Designing a minibinder against a TetR family regulator

A protein surface that mixes hydrophobic and charged side chains poses a double problem: a binder must cover the oily parts closely without stranding polar groups away from water. The largely helical site considered here, on a TetR family transcriptional regulator from Bacillaceae, was such a surface. Every structure and binding effect below was computed by modelling and scoring interfaces, and none was measured.

Target sequence: MARQKKFTTDELFQMTRRLLLDHGYEGFSFSVLATRLDVSRGTIYKYFENKEDLVTEYMLYEMNKYLEELKGIHQYELFEDQLDFLLDLMFRDQELLQVIEMGQKIPIQESDRAKLNHEKIETLHIDMYQNLADMIKLGKEQGKVREEIPDSLVLGFIFQSITIPNHFGVPPHEWVRSIKDVIRHGMFKELN

Starting binder sequence: FWPEFKRRVAERIKAKGGKLTEEEIYNILKDTYLELVKELGEPGAASPFEAVGLIFWVMEQLSPENREVFLEALREFFKNRHNL

A model of the two together, with the target as the first chain:
Amino acid sequence: MARQKKFTTDELFQMTRRLLLDHGYEGFSFSVLATRLDVSRGTIYKYFENKEDLVTEYMLYEMNKYLEELKGIHQYELFEDQLDFLLDLMFRDQELLQVIEMGQKIPIQESDRAKLNHEKIETLHIDMYQNLADMIKLGKEQGKVREEIPDSLVLGFIFQSITIPNHFGVPPHEWVRSIKDVIRHGMFKELN
Amino acid sequence: FWPEFKRRVAERIKAKGGKLTEEEIYNILKDTYLELVKELGEPGAASPFEAVGLIFWVMEQLSPENREVFLEALREFFKNRHNL
Repeated sequence: MARQKKFTTDELFQMTRRLLLDHGYEGFSFSVLATRLDVSRGTIYKYFENKEDLVTEYMLYEMNKYLEELKGIHQYELFEDQLDFLLDLMFRDQELLQVIEMGQKIPIQESDRAKLNHEKIETLHIDMYQNLADMIKLGKEQGKVREEIPDSLVLGFIFQSITIPNHFGVPPHEWVRSIKDVIRHGMFKELN
Repeated sequence: FWPEFKRRVAERIKAKGGKLTEEEIYNILKDTYLELVKELGEPGAASPFEAVGLIFWVMEQLSPENREVFLEALREFFKNRHNL
């Protein structure tokens, strides 16, 4: 019989994501995780004292990765290309949005490690702000975003667009294209 | 929690008027946080959308001289929030 293999960080985090989506935070357990990874619970406990430590570490990992990808927005000189890049990034991983929302439900009684991970995540939001503020500033400088529209409202429309559920069976590619069209051009023709 | 936090923070910075120091803004953040913890209990993590939206919204309320100072104070506040 072959020796039980160690998991990689990526394998651990991908299974963690799957279990969170399937069972929610409350239903997530090291017992189920260990079974799915074909390891003992003791193996998981070598790295994490509790599920709060693991889940907050996972969320920090995803936020760091997302921020690094978001920085790619600056490769584009035109606002419309930066906007397309952002929308594509936001639509690429809808499961991540669900996992982020679960992070708001992690119990108040947090370990010191989990608290530190939350602090790091919160500081990453400032870096996200700076990248998005640069995009909106560019859009206003290039005459493509109306100056009188508050930056927070511009961002609000962009962020809310990805939360609209596709319950009616529209093909995913067509759904994303239509949302992009609405953001870029509006949805109504000739109003009096 | 976070919607009321941003509202109170912006009002308190504006009420002070003029240019504020990083320490003054940090104390507004800290005092507002502790006040709301007593009223509502400790919050969960803000979502990225909530956090980024909060920053945009507050920044729009601030005079230019307070914007960079606010970001510096906010970064320090987030680094220490769980020790408060």

The 84-residue binder faced the target mainly with helices 3 and 4. Each mutant carried one or more swaps, always in the binder, and was compared with the working design, meaning the best sequence up to that point.

1. G44→R + A51→Q + H82→R. Loop residue G44 had grazed target Q104, A51 in helix 3 had rested against target H125, and H82 in helix 4 had lain against target K115 and H118. The mutant scored about level with the working design and was not kept. R82 formed a salt bridge and a backbone hydrogen bond with target E119, Q51 still met H125, and R44 only skimmed the surface. The new charge pair may have been worth little, or another swap may have offset it.

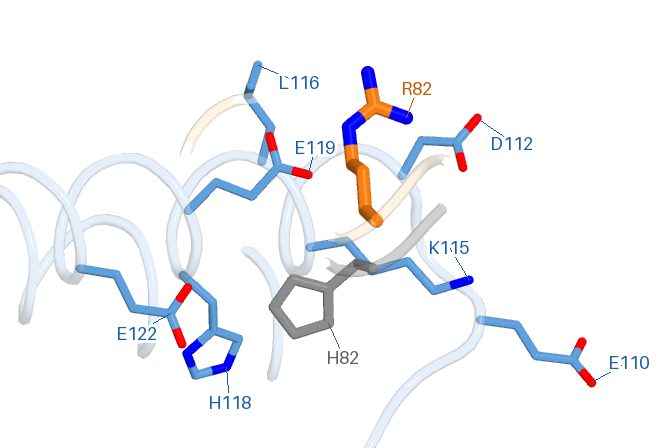
H82→R near target K115, L116, H118 and E119, with the old side chain in gray, the new one in orange and target residues in blue. The close-ups each come from a single predicted structure, whose polar contacts are dashed; the discussion ignores those that don't recur across predictions.

2. E22→K + M59→Q + K79→E. M59 in helix 3 had leaned on target Y129, K79 in helix 4 had brushed target E119 and T123, and E22 in helix 2 had no lasting target contact. This mutant came out ahead in the prediction and became the working design. Q59 stayed against Y129 and added a hydrogen bond, as an amide can with a tyrosine hydroxyl. That was a plausible source of the gain, although it was not separated from the charge reversals, which made no new contacts. H82 also lost touch with target H118.

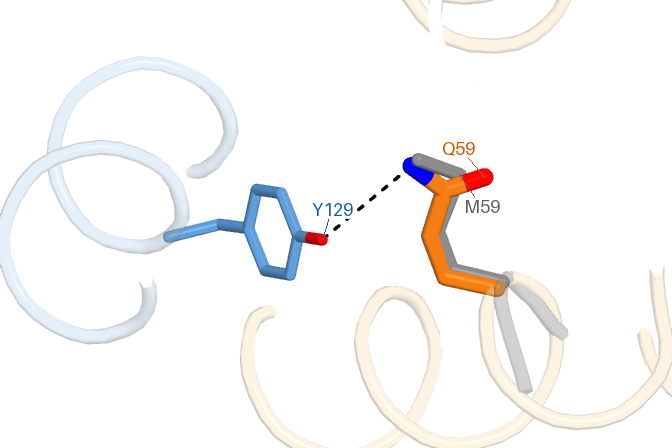
M59→Q beside target Y129.

3. F49→V + I55→T + R75→P. In helix 3, F49 had nestled against target L97, F159 and I162, and I55 against target I126 and Y129. R75 in helix 4 had touched I126 and formed a salt bridge with target D127. The mutant scored far below the working design, and no reliable bound arrangement emerged. Shrinking hydrophobic side chains, removing a charge pair and putting proline into a helix could each have contributed.

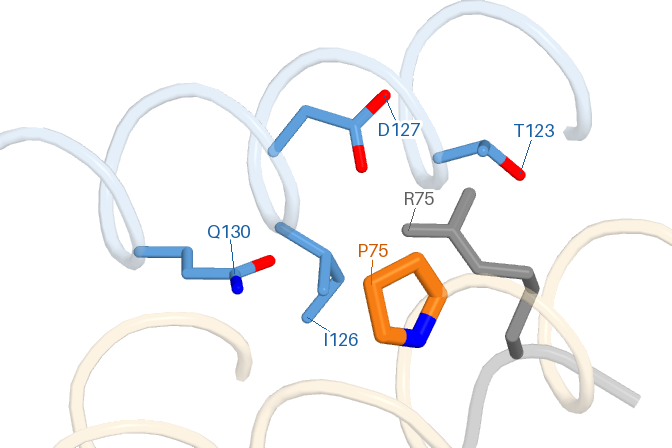
R75→P near target T123, I126, D127 and Q130.

4. G44→R. In the working design, this loop glycine made no consistent contact with the target. The swap was predicted to be neutral and was left out. The arginine only glanced off target Q104 and I108, probably remaining mostly in water, while binder V52 traded contact with target H125 for L155.

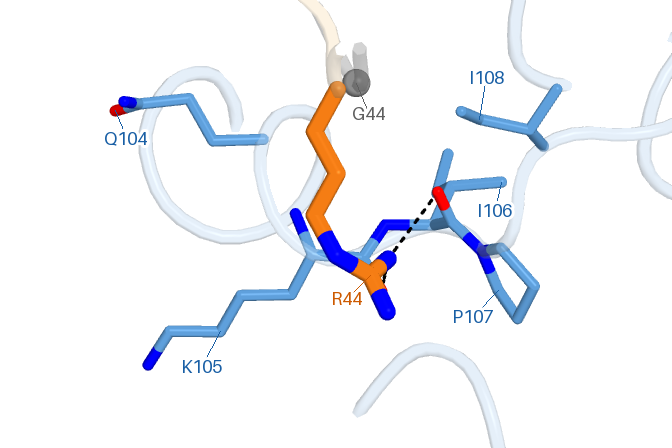
G44→R beside the target stretch from Q104 to I108.

5. I55→L + L71→F + R81→D. I55 had covered target I126 and Y129, L71 in helix 4 had also met Y129, and R81 had paired with target E122. The combination was predicted to be strongly deleterious, with no dependable placement of the binder. Aspartate would have faced E122 with a like charge, and the reshaped hydrophobic residues may have fitted poorly around Y129, but the causes could not be separated.

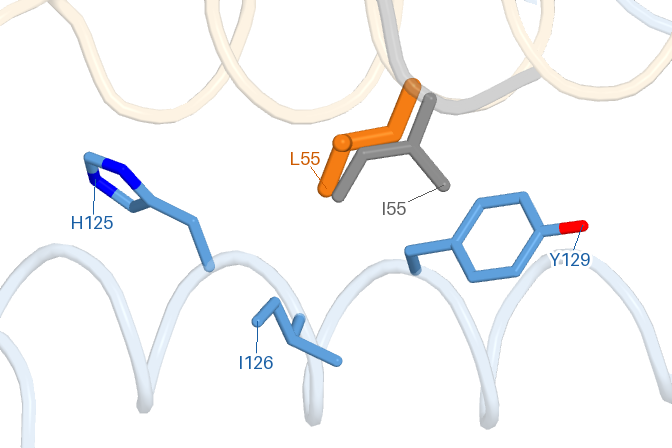
I55→L near target H125, I126 and Y129.

6. A51→Q. The alanine's methyl group had sat against target H125. The modelled interaction got much weaker. Glutamine still touched H125, so the contacts did not explain the loss. Crowding was possible, but mutant 1 had carried the same swap without a net penalty, suggesting that its cost depended on the surrounding sequence.

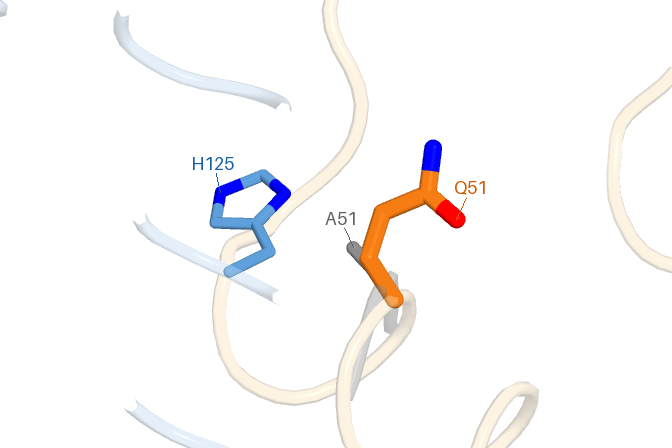
A51→Q beside target H125.

7. A46→S + P48→F + V52→A. Loop residue A46 had lightly touched target Q104 and H125. In helix 3, P48 had fitted against target M63, I100, H125 and M128, and V52 against H125, M128, Y129 and F159. The mutant came out far behind in the prediction, and its position on the target was uncertain. Enlarging one residue while trimming another a helical turn away may have spoiled the match to this largely hydrophobic patch.

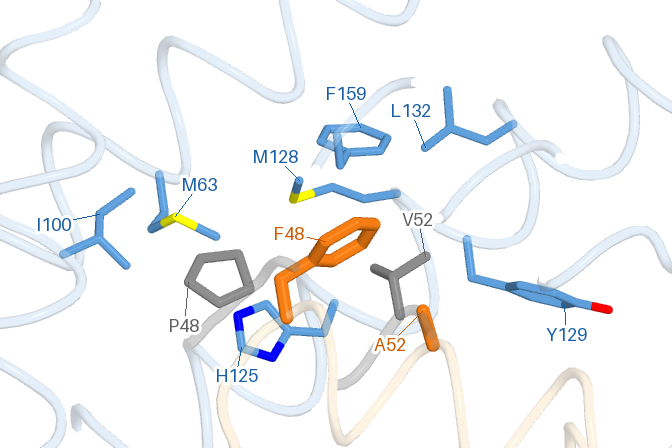
P48→F and V52→A among target M63, I100, H125, M128, Y129 and F159.

8. A45→S + S47→L + H82→N. In the loop, A45 had skimmed target G103, Q104 and H118, and S47 had rested on Q104. H82 had met target K115 and E119, with a backbone hydrogen bond to the latter. These swaps scored far below the working design and yielded no trustworthy complex. Serine just before a helix often caps it, so leucine may have unsettled the start of helix 3, though that was not tested alone.

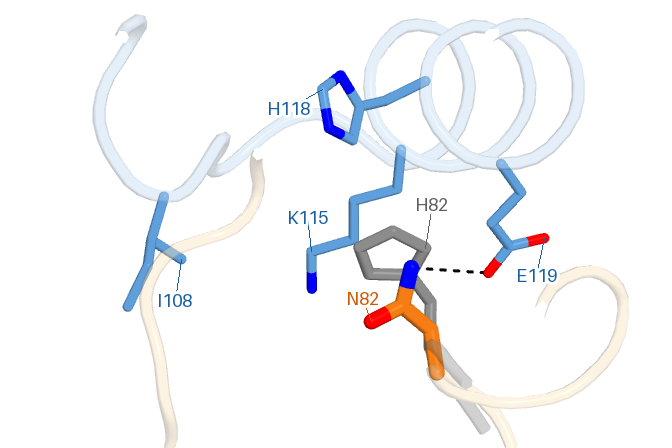
H82→N near target I108, K115, H118 and E119.

9. R75→H. The arginine had laid its chain against target I126 and its charged tip against target D127. With this single swap, the modelled interaction got weaker. Histidine touched T123 and I126 but made no salt bridge. Being shorter and mostly uncharged, it probably could not replace arginine as a partner for D127.

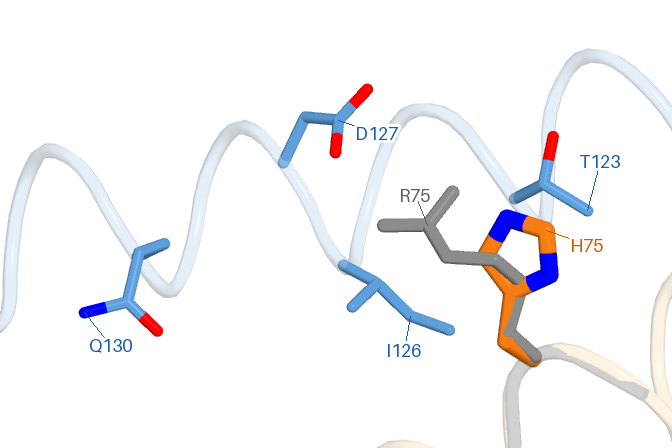
R75→H near target T123, I126, D127 and Q130.

10. E42→P + G44→R + H82→Y. Neither loop residue held a stable target contact in the working design, while H82 lay against target K115 and E119. The mutant scored above the working design and replaced it. Y82 kept those contacts and the backbone hydrogen bond, and also reached target H118. R44 settled against target Q104 and K105, binder N83 gained a hydrogen bond to E119, and binder V52 slipped off target H125 and M128. Since G44→R alone had been neutral, the broader aromatic ring or loop stiffening by the noncontacting P42 may have helped, perhaps together with the arginine.

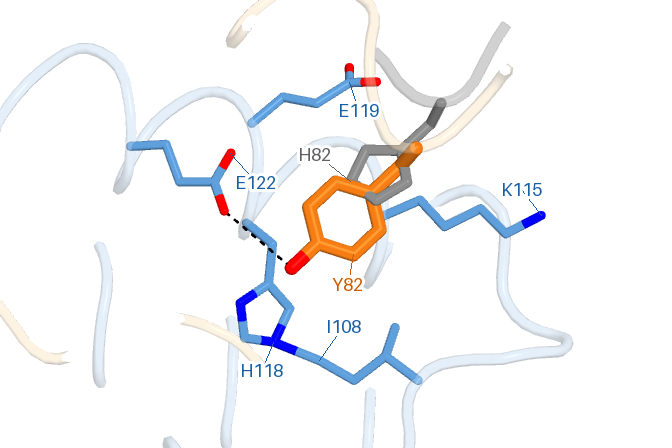
H82→Y near target K115, H118, E119 and E122.

11. V52→L + L71→V + L74→Y. V52 had touched target Y129, L155 and F159, while the helix 4 leucines L71 and L74 had touched target Y129 and I126, respectively. The prediction put this mutant far behind, without a credible docked position. All the swaps changed side-chain size where the binder met hydrophobic groups, so a poor steric fit was a reasonable guess.

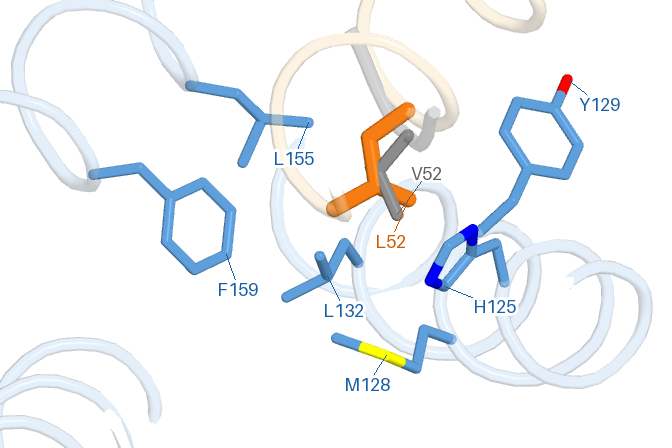
V52→L among target H125, M128, Y129, L132, L155 and F159.

12. W57→H + R75→K + Y82→W. W57 in helix 3 had grazed target S152, R75 had met target I126 and D127, and Y82 had spanned target K115, H118 and E119. Together the swaps were predicted to be highly deleterious. W82 added a hydrogen bond to target E122, but K75 made no salt bridge despite its positive charge, H57 drifted out of contact, and binder Q59 no longer leaned on target Y129. The missing D127 pairing echoed mutant 9 and may have accounted for part of the loss.

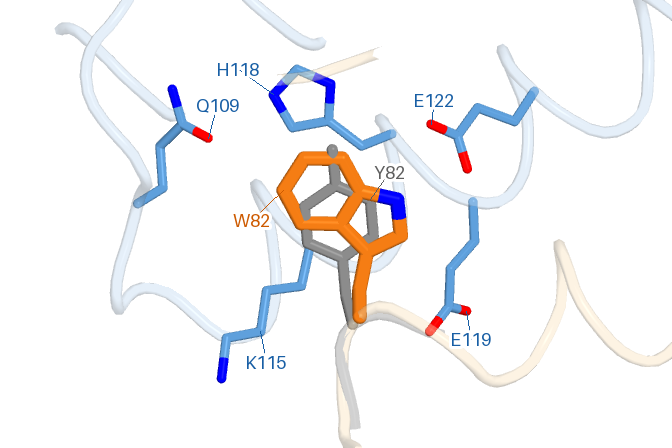
Y82→W near target K115, H118, E119 and E122.

13. L54→N. This helix 3 leucine had made no persistent contact with the target. The swap was predicted to be beneficial and entered the working design. Asparagine made no such contact either, although binder V52 regained target H125 and binder N83 lost its hydrogen bond to target E119. The effect was presumably indirect, and the contacts offered no clear explanation.

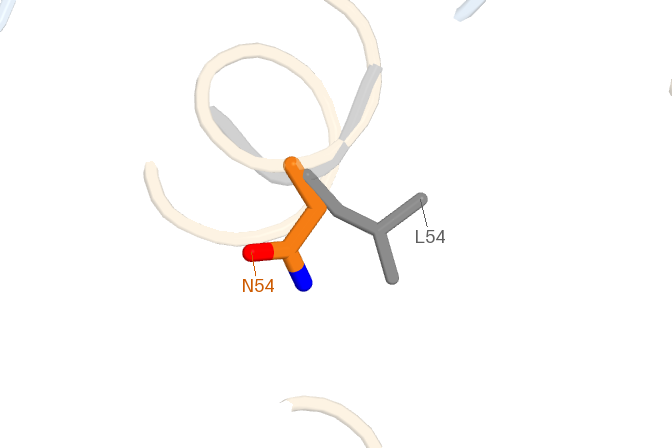
L54→N, with no target residue close enough to be drawn.

14. I55→F + Q59→F + R75→L. I55 had met target I126 and Y129, Q59 had hydrogen-bonded to Y129, and R75 had touched target T123 and I126 while pairing with D127. The mutant scored far lower, and the modelling could not settle on how it bound. The new side chains could supply neither polar interaction, and the added rings may have crowded Y129.

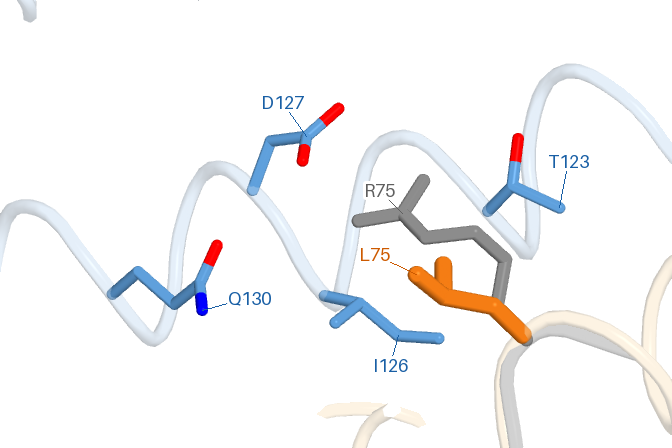
R75→L laid onto the earlier design's pose, near target T123, I126, D127 and Q130.

15. F49→N + V52→L + F56→L. F49 had contacted target L97, F159 and I162, and V52 target H125, M128, Y129 and F159. F56, also in helix 3, had reached across target Y129, L132, A133, I136, D151, S152 and L155. The modelled interaction became far weaker. N49 only brushed F159 and Q160, L52 exchanged H125 for L132, and L56 lost L132, A133 and I136. Reduced hydrophobic burial at positions 49 and 56 was a likely contributor.

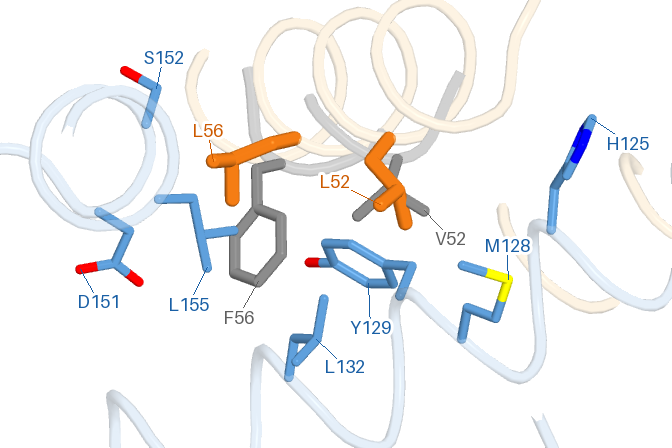
F56→L and V52→L among target H125, M128, Y129, L132, D151, S152 and L155.

16. P48→F + V52→A + Y82→R. P48 had sat against target M63, I100 and H125, V52 had filled the neighboring patch around target M128 and F159, and Y82 now hydrogen-bonded to target H118. This mutant came out well behind in the prediction, by a large margin. F48 additionally reached target Y66 and M128, and binder S47 gained a hydrogen bond to target E101, but A52 made only faint contact and R82 lost H118. As mutant 7 had suggested, extra bulk at 48 apparently could not make up for a gap at 52.

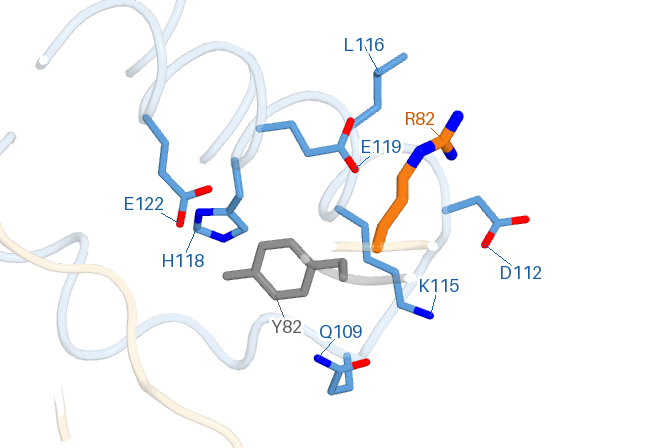
Y82→R near target K115, H118, E119 and E122.

17. F49→L. The phenylalanine ring had touched target L97, F159 and I162. The prediction was essentially unchanged, so the working design kept F49. Leucine retained only F159, suggesting that a sizeable hydrophobic group there could suffice without the ring's wider reach.

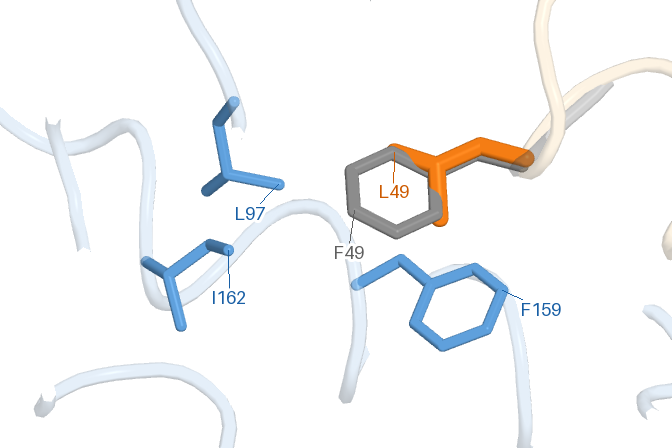
F49→L near target L97, F159 and I162.

18. P48→A + V52→Y + Q59→V. P48 had contacted target M63, I100 and H125, V52 had contacted target H125, M128, Y129 and F159, and Q59 had hydrogen-bonded to Y129. The mutant scored far below the working design. A48 only skimmed I100 and H125, Y52 met L132 in place of Y129, V59 lacked the hydrogen bond, and binder F49 lost target I162. The bulky tyrosine may have shifted helix 3 while the smaller residues loosened its fit.

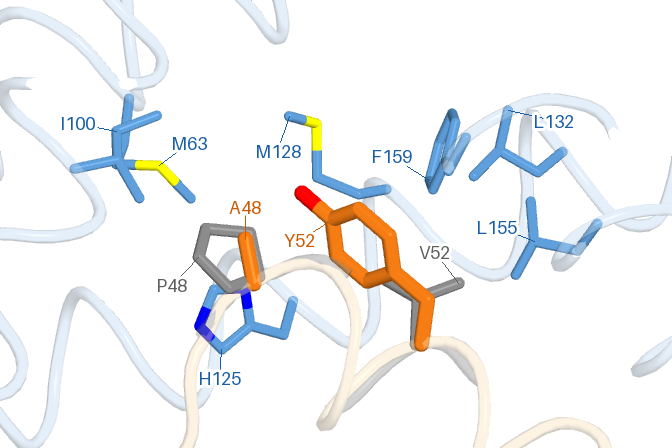
V52→Y and P48→A among target M63, I100, H125, M128, L132, L155 and F159.

The best design overall was mutant 13, which carried E22→K + E42→P + G44→R + L54→N + M59→Q + K79→E + H82→Y. It scored far above the starting binder, and its interface was predicted with confidence.

Final binder sequence: FWPEFKRRVAERIKAKGGKLTKEEIYNILKDTYLELVKELGPPRAASPFEAVGNIFWVQEQLSPENREVFLEALREFFENRYNL

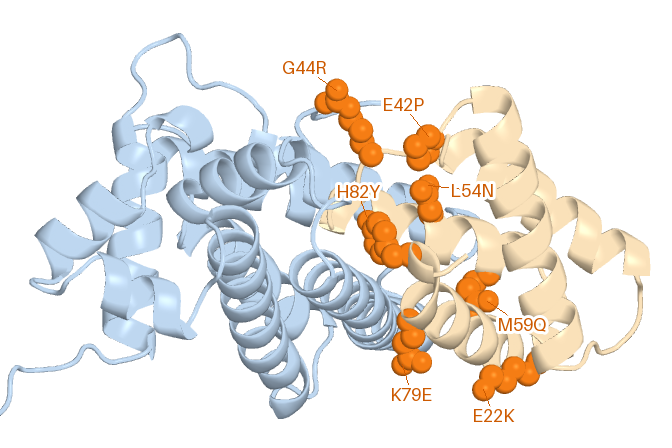
The final complex, with the target in pale blue, the binder in pale orange and side chains that differ from the start as orange spheres.

For this target, the predictions favored a closely fitted hydrophobic face on binder helix 3. P48 met target M63 and I100, a large nonpolar residue at 49 (phenylalanine or leucine) met target F159, and a small A51 met target H125. V52, I55 and F56 surrounded target Y129, while L71 and L74 from helix 4 extended the cover over Y129 and I126. Apart from 49 and 51, these positions were changed only in combinations, or their individual needs would have been clearer.

Around that face, the predictions favored polar partners, most clearly binder R75 for target D127. The best design also placed Q59 against target Y129, E60 against target S152, R81 against target E122, and Y82 along target K115, H118 and E119, although none of these was tested alone. The changes to avoid, judging by the predictions, were resizing the central hydrophobic residues, especially V52, putting glutamine at 51 on its own, and giving up the D127 salt bridge.